Q: The target is an archaeal DUF3303 domain-containing protein: MKTYLTIWFYSEGASPLEVVEKLRSMGFEPLRGYHDHVYDWGRKKVELIEVLQLANKVHETLKGMKVIYKLETEE

The starting binder is an antibody Fv: VH: QVQLVQSGAEVKKPGSSVKVSCKASGYTFTDYYMHWVRQAPGQGLEWIGVIIPEDDRKAYNQKFKGRATITADKSTSTAYMELSSLRSEDTAVYYCARVSLEDDDEEDYEYVWGQGTLVTVSS VL: QIQLTQSPSSLSASVGDRVTITCSASSSTYWLYWYQQKPGKAPKAWIYKASNLLSGVPSRFSGSGSGTDYTLTISSLQPEDFATYYCQQDLSTPLTFGGGTKVEIK

Modelled complex:
Amino acid sequence: MKTYLTIWFYSEGASPLEVVEKLRSMGFEPLRGYHDHVYDWGRKKVELIEVLQLANKVHETLKGMKVIYKLETEE
Amino acid sequence: QVQLVQSGAEVKKPGSSVKVSCKASGYTFTDYYMHWVRQAPGQGLEWIGVIIPEDDRKAYNQKFKGRATITADKSTSTAYMELSSLRSEDTAVYYCARVSLEDDDEEDYEYVWGQGTLVTVSS
Amino acid sequence: QIQLTQSPSSLSASVGDRVTITCSASSSTYWLYWYQQKPGKAPKAWIYKASNLLSGVPSRFSGSGSGTDYTLTISSLQPEDFATYYCQQDLSTPLTFGGGTKVEIK
């Protein structure tokens, strides 16, 4: 299972470098392609509560940085 | 005042089951995660699982391979953890711990723990 | 899952000593707690998000670190600080704990 993150930046928000550093500090790795970052759970089964908990951590980490993001969790 | 009061110590035989209760007071039970963690004598801490009491969503540490069952009763503000097929290595103090579903304030980050329930598994 | 390795496993120190405990994560986490546990008691949350002291925690305690390497420091050890200290991550489930560091009287 992997959780993918896509980010849209605003000119009034945090710089892309600041956002990338924050995400790397919590275990997200940068990607090439239509997803910007990935969190690898390292296992096949992840419950919805686990995904939502990680999503809350992403929310808190990015709070006040004035970005829009999308999370998708898939195999 | 936030308080988690757990059921009393238990002595069990191998192969049996134990059900530990955790009664919450002083906060809105349905606004918080409830975690279960154990500590074998002289050992570190091991996470068992978590429940959201509001909607009964739960997750378990894979180590327990379906031996653990976590439930919650909203009407009594009480969480339960049942461990089946007990072995001697299941001898530990079992803790409940709650933390907020939110991440806004300092209080939202504080895990509050019950007093612990000693479960002893011996022949 | 994120593995946490604490060092040292135990230490002996005198009142007034500066004490440093480390926690190394197998992958970047940042969402790191420190706990204090006294014998016969439940663990008590001490520091959250690596460096933020919870209410009532003495200012002689500090946490630092980012990525995979974290440190708990006690600037001047007091009699009530003799305990076992654990790091814990809650970035992702399963929640994991370090093996603990027992701080003893020299």

What is the site like?

A: It is largely helical, mixing hydrophobic M26, I49 and L54 with charged E50, K57 and E60. Binder residues carry HC or LC for heavy or light chain, unprefixed residues are the target's, and numbering is sequential along each chain. All structures and effects on binding are computed predictions, not measurements.

Q: In the first step, is HC Y109L a stronger or weaker binder than the start?

A: Neither; it is predicted to be about on par. The CDR-H3 tyrosine hydrogen-bonds to E60, while leucine makes no lasting contact. New hydrogen bonds from LC Y30 to K22 and S25 may compensate. The start remains the parent sequence, the best so far.

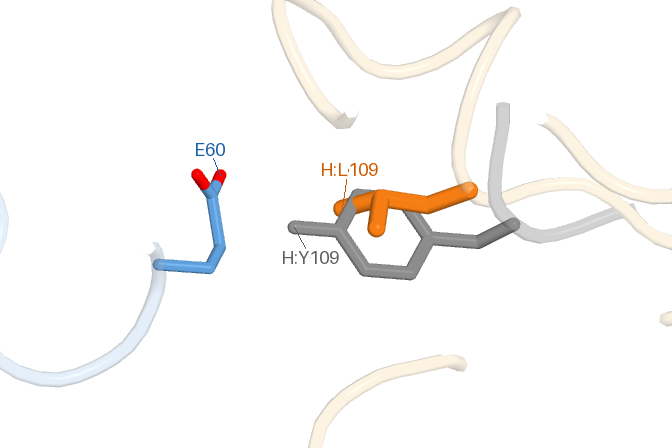
HC Y109L near E60, with the old side chain gray, the new one orange and target residues blue. In every panel, a dashed line is a polar contact in that particular model; the text counts only contacts that most of the models share.

Q: True or false: LC S28G would boost affinity.

A: True, predicted affinity goes up, and glycine joins the parent sequence. This CDR-L1 position loses serine's hydrogen bond to the R24 backbone and its packing against S25, but keeps its backbone bond to G27. LC Y30 gains a backbone bond to S25, suggesting that glycine lets the loop settle better.

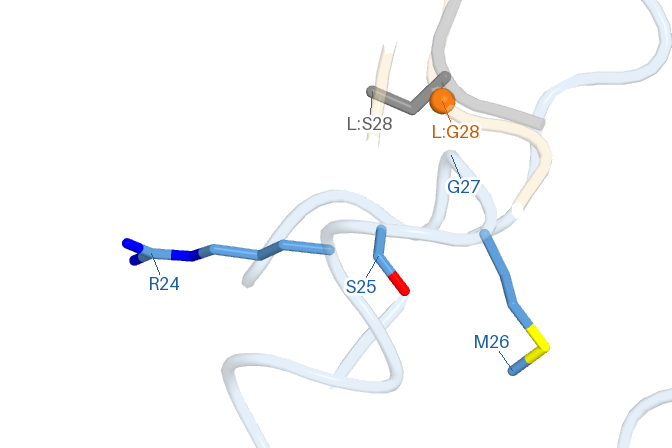
LC S28G beside R24, S25, M26 and G27.

Q: Does LC G28Q strengthen or weaken the complex?

A: It greatly weakens the modelled complex. Glycine bonds to the G27 backbone, but with glutamine the binder cannot be placed reliably. A long side chain may crowd this close approach.

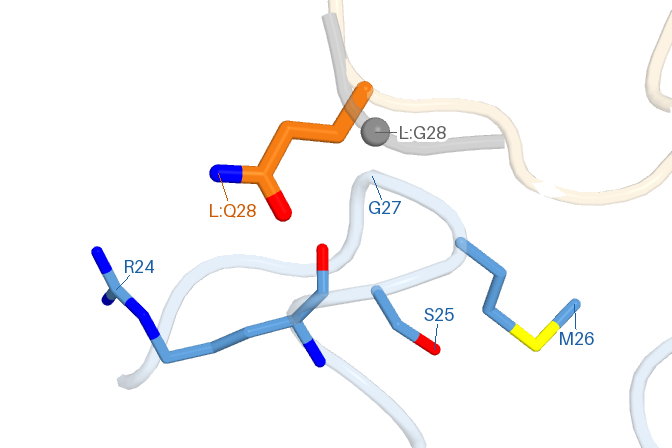
LC G28Q beside R24, S25, M26 and G27.

Q: Is LC T29H enhancing, neutral or detrimental for affinity?

A: Detrimental, by prediction. Both residues make the same backbone bond from CDR-L1 to S25. Elsewhere, HC D103 comes near the like-charged E60, a possible cost, though the local contacts offer no explanation.

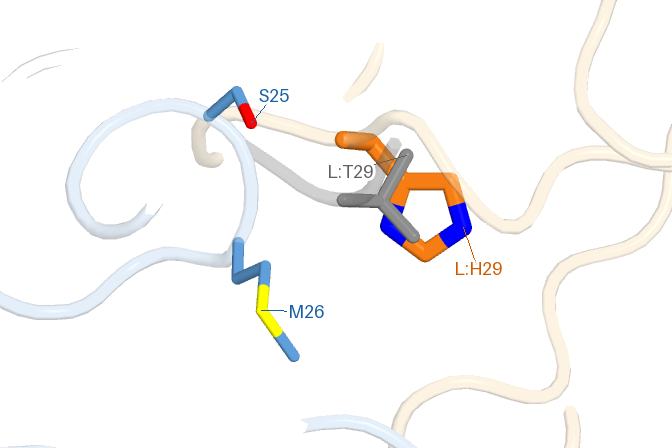
LC T29H with S25 and M26.

Q: How would you characterise the impact of LC T93K on the bound state?

A: It is predicted to be severely destabilised. This CDR-L3 threonine rests against E50 and hydrogen-bonds to it, while its backbone bonds to R43. Lysine gives no dependable arrangement; despite a charge complementary to E50, it may be too long.

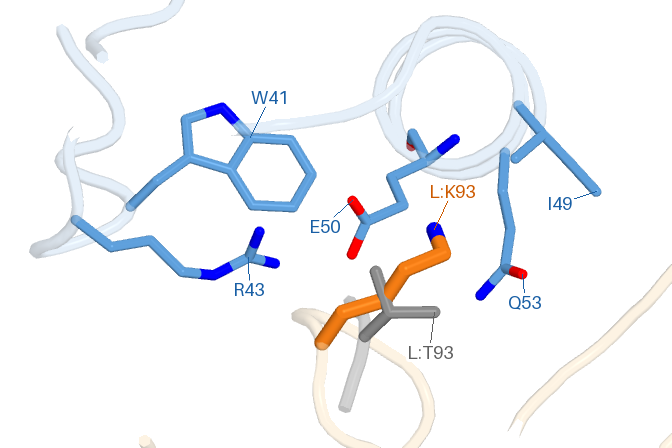
LC T93K overlaid on the parent's pose, near W41, R43 and E50.

Q: Does LC L91T disrupt association with the target?

A: Yes, predicted association is badly disrupted. The CDR-L3 leucine nestles against M26, L54 and K57, and the variant's placement is uncertain. Smaller, more polar threonine probably covers this greasy patch poorly.

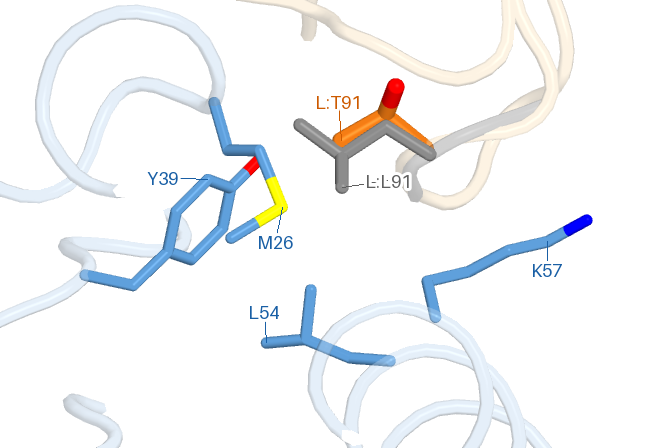
LC L91T overlaid on the parent's pose, near M26, L54 and K57.

Q: Is LC W31D a stronger or weaker binder than the parent sequence?

A: Much weaker, as modelled, with no clear binding geometry. The CDR-L1 tryptophan lies against K57 and E60 and hydrogen-bonds to T61. Aspartate removes that broad surface and may repel E60.

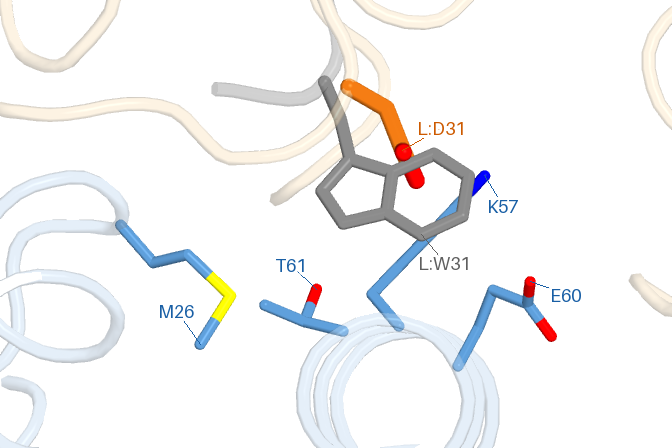
LC W31D overlaid on the parent's pose, near K57, E60 and T61.

Q: True or false: HC D103R would raise affinity.

A: False; computed affinity goes down. The CDR-H3 aspartate rests against E60, whereas arginine ends up near K57, where repulsion is plausible. LC D90 also switches a backbone hydrogen bond from Q53 to K57.

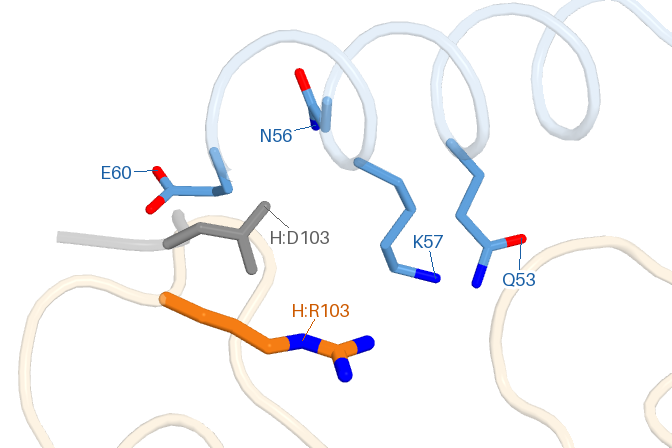
HC D103R among Q53, N56, K57 and E60.

Q: Does LC T93D strengthen or weaken the complex?

A: It is expected to weaken it sharply. Threonine's bonds to R43 and E50 give way to an unresolved interface. Aspartate may repel E50, but since lysine also fares badly, a small, uncharged fit seems to matter.

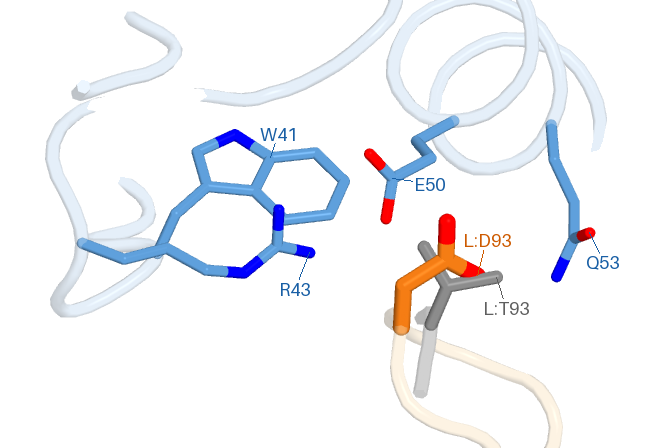
LC T93D overlaid on the parent's pose, near R43, E50 and Q53.

Q: How would you classify LC Y30I: enhancing, neutral or detrimental?

A: Strongly detrimental to predicted affinity. This CDR-L1 tyrosine contacts M26 and bonds to S25 backbone to backbone. Isoleucine yields no trustworthy placement, perhaps because its branched shape cannot replace a flat ring.

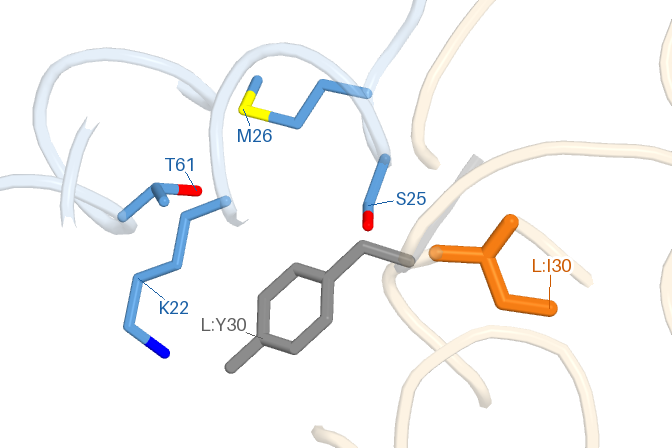
LC Y30I with K22, S25, M26 and T61.

Q: What does HC Y109K do to the bound state?

A: Its modelled stability is essentially unaltered, so the parent sequence stays. A salt bridge to E60 replaces tyrosine's hydrogen bond, apparently an even trade.

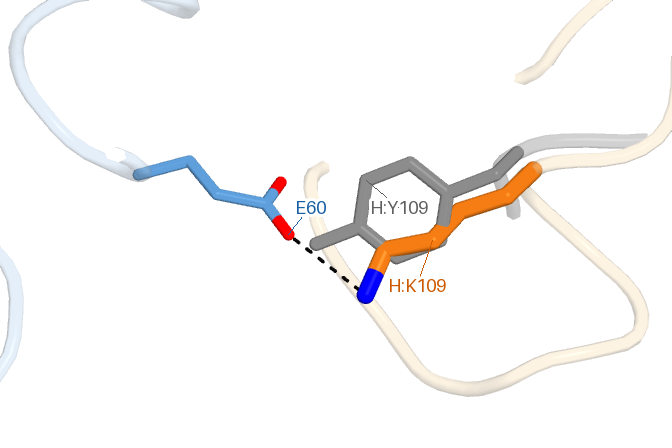
HC Y109K next to E60.

Q: Does LC G28H disrupt association?

A: Yes, severely, in the prediction. Where glycine bonds to G27, histidine leaves the docking in doubt. As with glutamine, bulk is the likely problem.

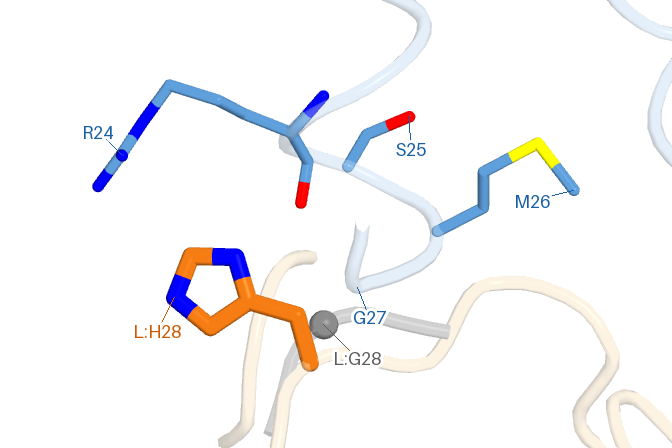
LC G28H beside R24, S25, M26 and G27.

Q: Is LC T29V a stronger or weaker binder than the parent sequence?

A: Stronger, by prediction, and the substitution is carried forward. The backbone bond to S25 persists, and neighbouring LC Y30 gains packing against K22. Unlike histidine, valine keeps threonine's compact branched shape, and swapping hydroxyl for methyl may help seat the loop.

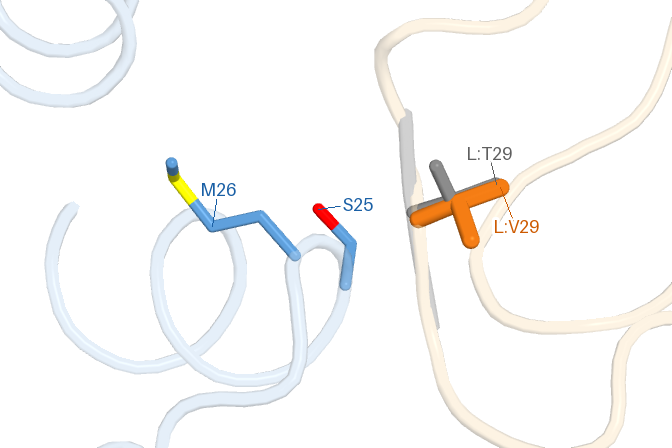
LC T29V with S25 and M26.

Q: True or false: LC Y30W would boost affinity.

A: False; predicted affinity falls steeply, with no convincing bound arrangement. Tyrosine now touches K22, M26 and T61 and hydrogen-bonds to K22, besides its backbone bond to S25. Taken with isoleucine, the larger tryptophan suggests that this spot suits tyrosine's particular shape.

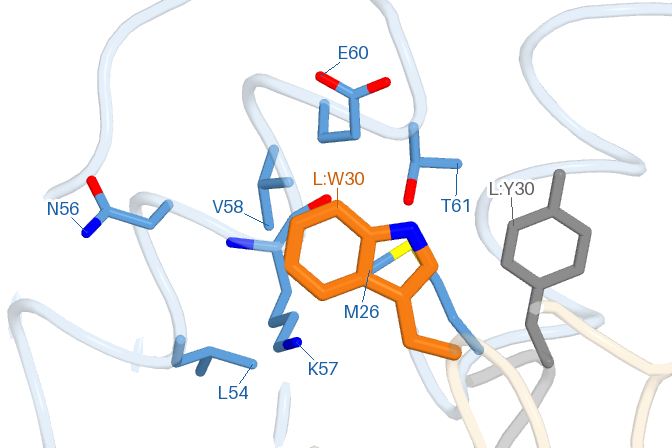
LC Y30W overlaid on the parent's pose, near M26, K57 and T61.

Q: Does HC Y109T strengthen or weaken the complex?

A: It does neither, as computed, and is not kept. The hydrogen bond to E60 disappears, and threonine finds no consistent partner. With leucine and lysine also level, that bond looks dispensable.

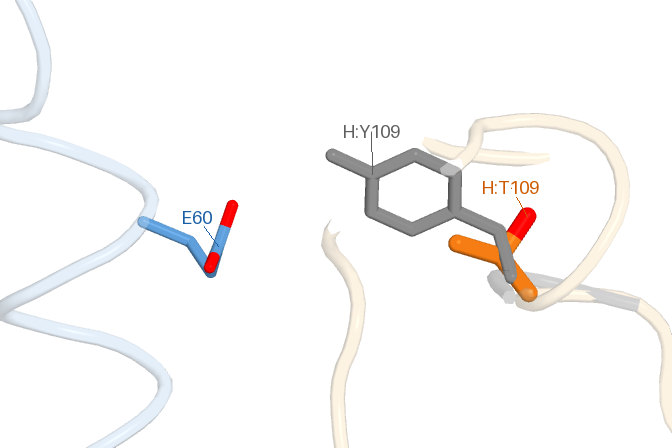
HC Y109T next to E60.

Q: Is HC D103Y enhancing, neutral or detrimental?

A: Enhancing for predicted affinity, so it enters the parent sequence. Tyrosine still lies against E60 and adds a hydrogen bond to K57. LC D90 gains a backbone bond to K57, while HC D104 loses its salt bridge with K63. Between oppositely charged K57 and E60, a neutral polar ring may avoid the repulsion that either aspartate or arginine risks.

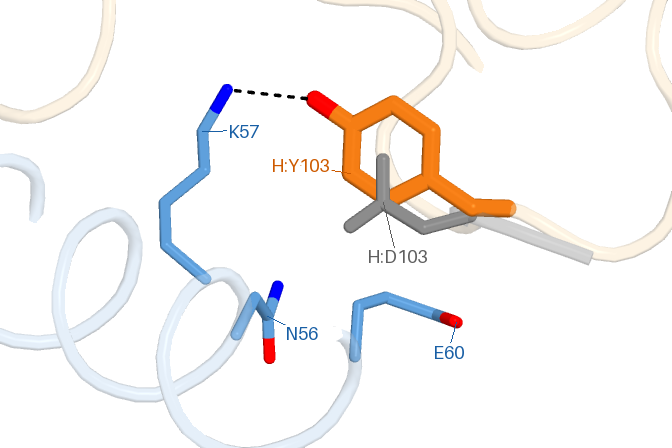
HC D103Y among N56, K57 and E60.

Q: Which variant ranks best overall?

A: The one combining LC S28G, LC T29V and HC D103Y: VH: QVQLVQSGAEVKKPGSSVKVSCKASGYTFTDYYMHWVRQAPGQGLEWIGVIIPEDDRKAYNQKFKGRATITADKSTSTAYMELSSLRSEDTAVYYCARVSLEYDDEEDYEYVWGQGTLVTVSS VL: QIQLTQSPSSLSASVGDRVTITCSASSGVYWLYWYQQKPGKAPKAWIYKASNLLSGVPSRFSGSGSGTDYTLTISSLQPEDFATYYCQQDLSTPLTFGGGTKVEIK

It is predicted to bind far better than the start, though confidence in its interface is moderate.

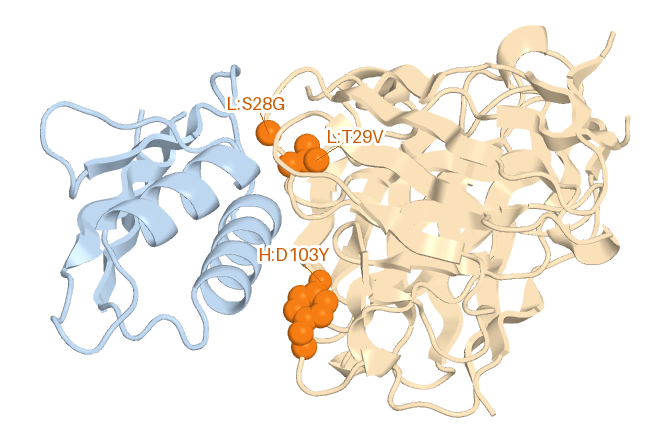
The whole final complex, with the target pale blue, the binder pale orange and side chains differing from the start as orange spheres.

Q: What does this target want from a binder?

A: The predictions favor a close light-chain fit. In CDR-L1, that means glycine at LC 28 and compact valine at LC 29, bonding to the backbone of G27 and S25, then LC Y30 against K22 and M26 and LC W31 across K57 and E60. In CDR-L3, they favor hydrophobic LC L91 on M26 and L54, and small, neutral LC T93 at E50.

On the heavy chain, they prefer tyrosine at HC 103, while HC 109 tolerates varied side chains. HC Y33, HC V50 and HC I52 cover I49, and LC D90 pairs with K57, though no substitution tests these. The changes to avoid, as modelled, are bulk at LC 28 or LC 29, charge at LC 93, arginine at HC 103, and loss of the packing shapes of LC Y30, LC W31 and LC L91.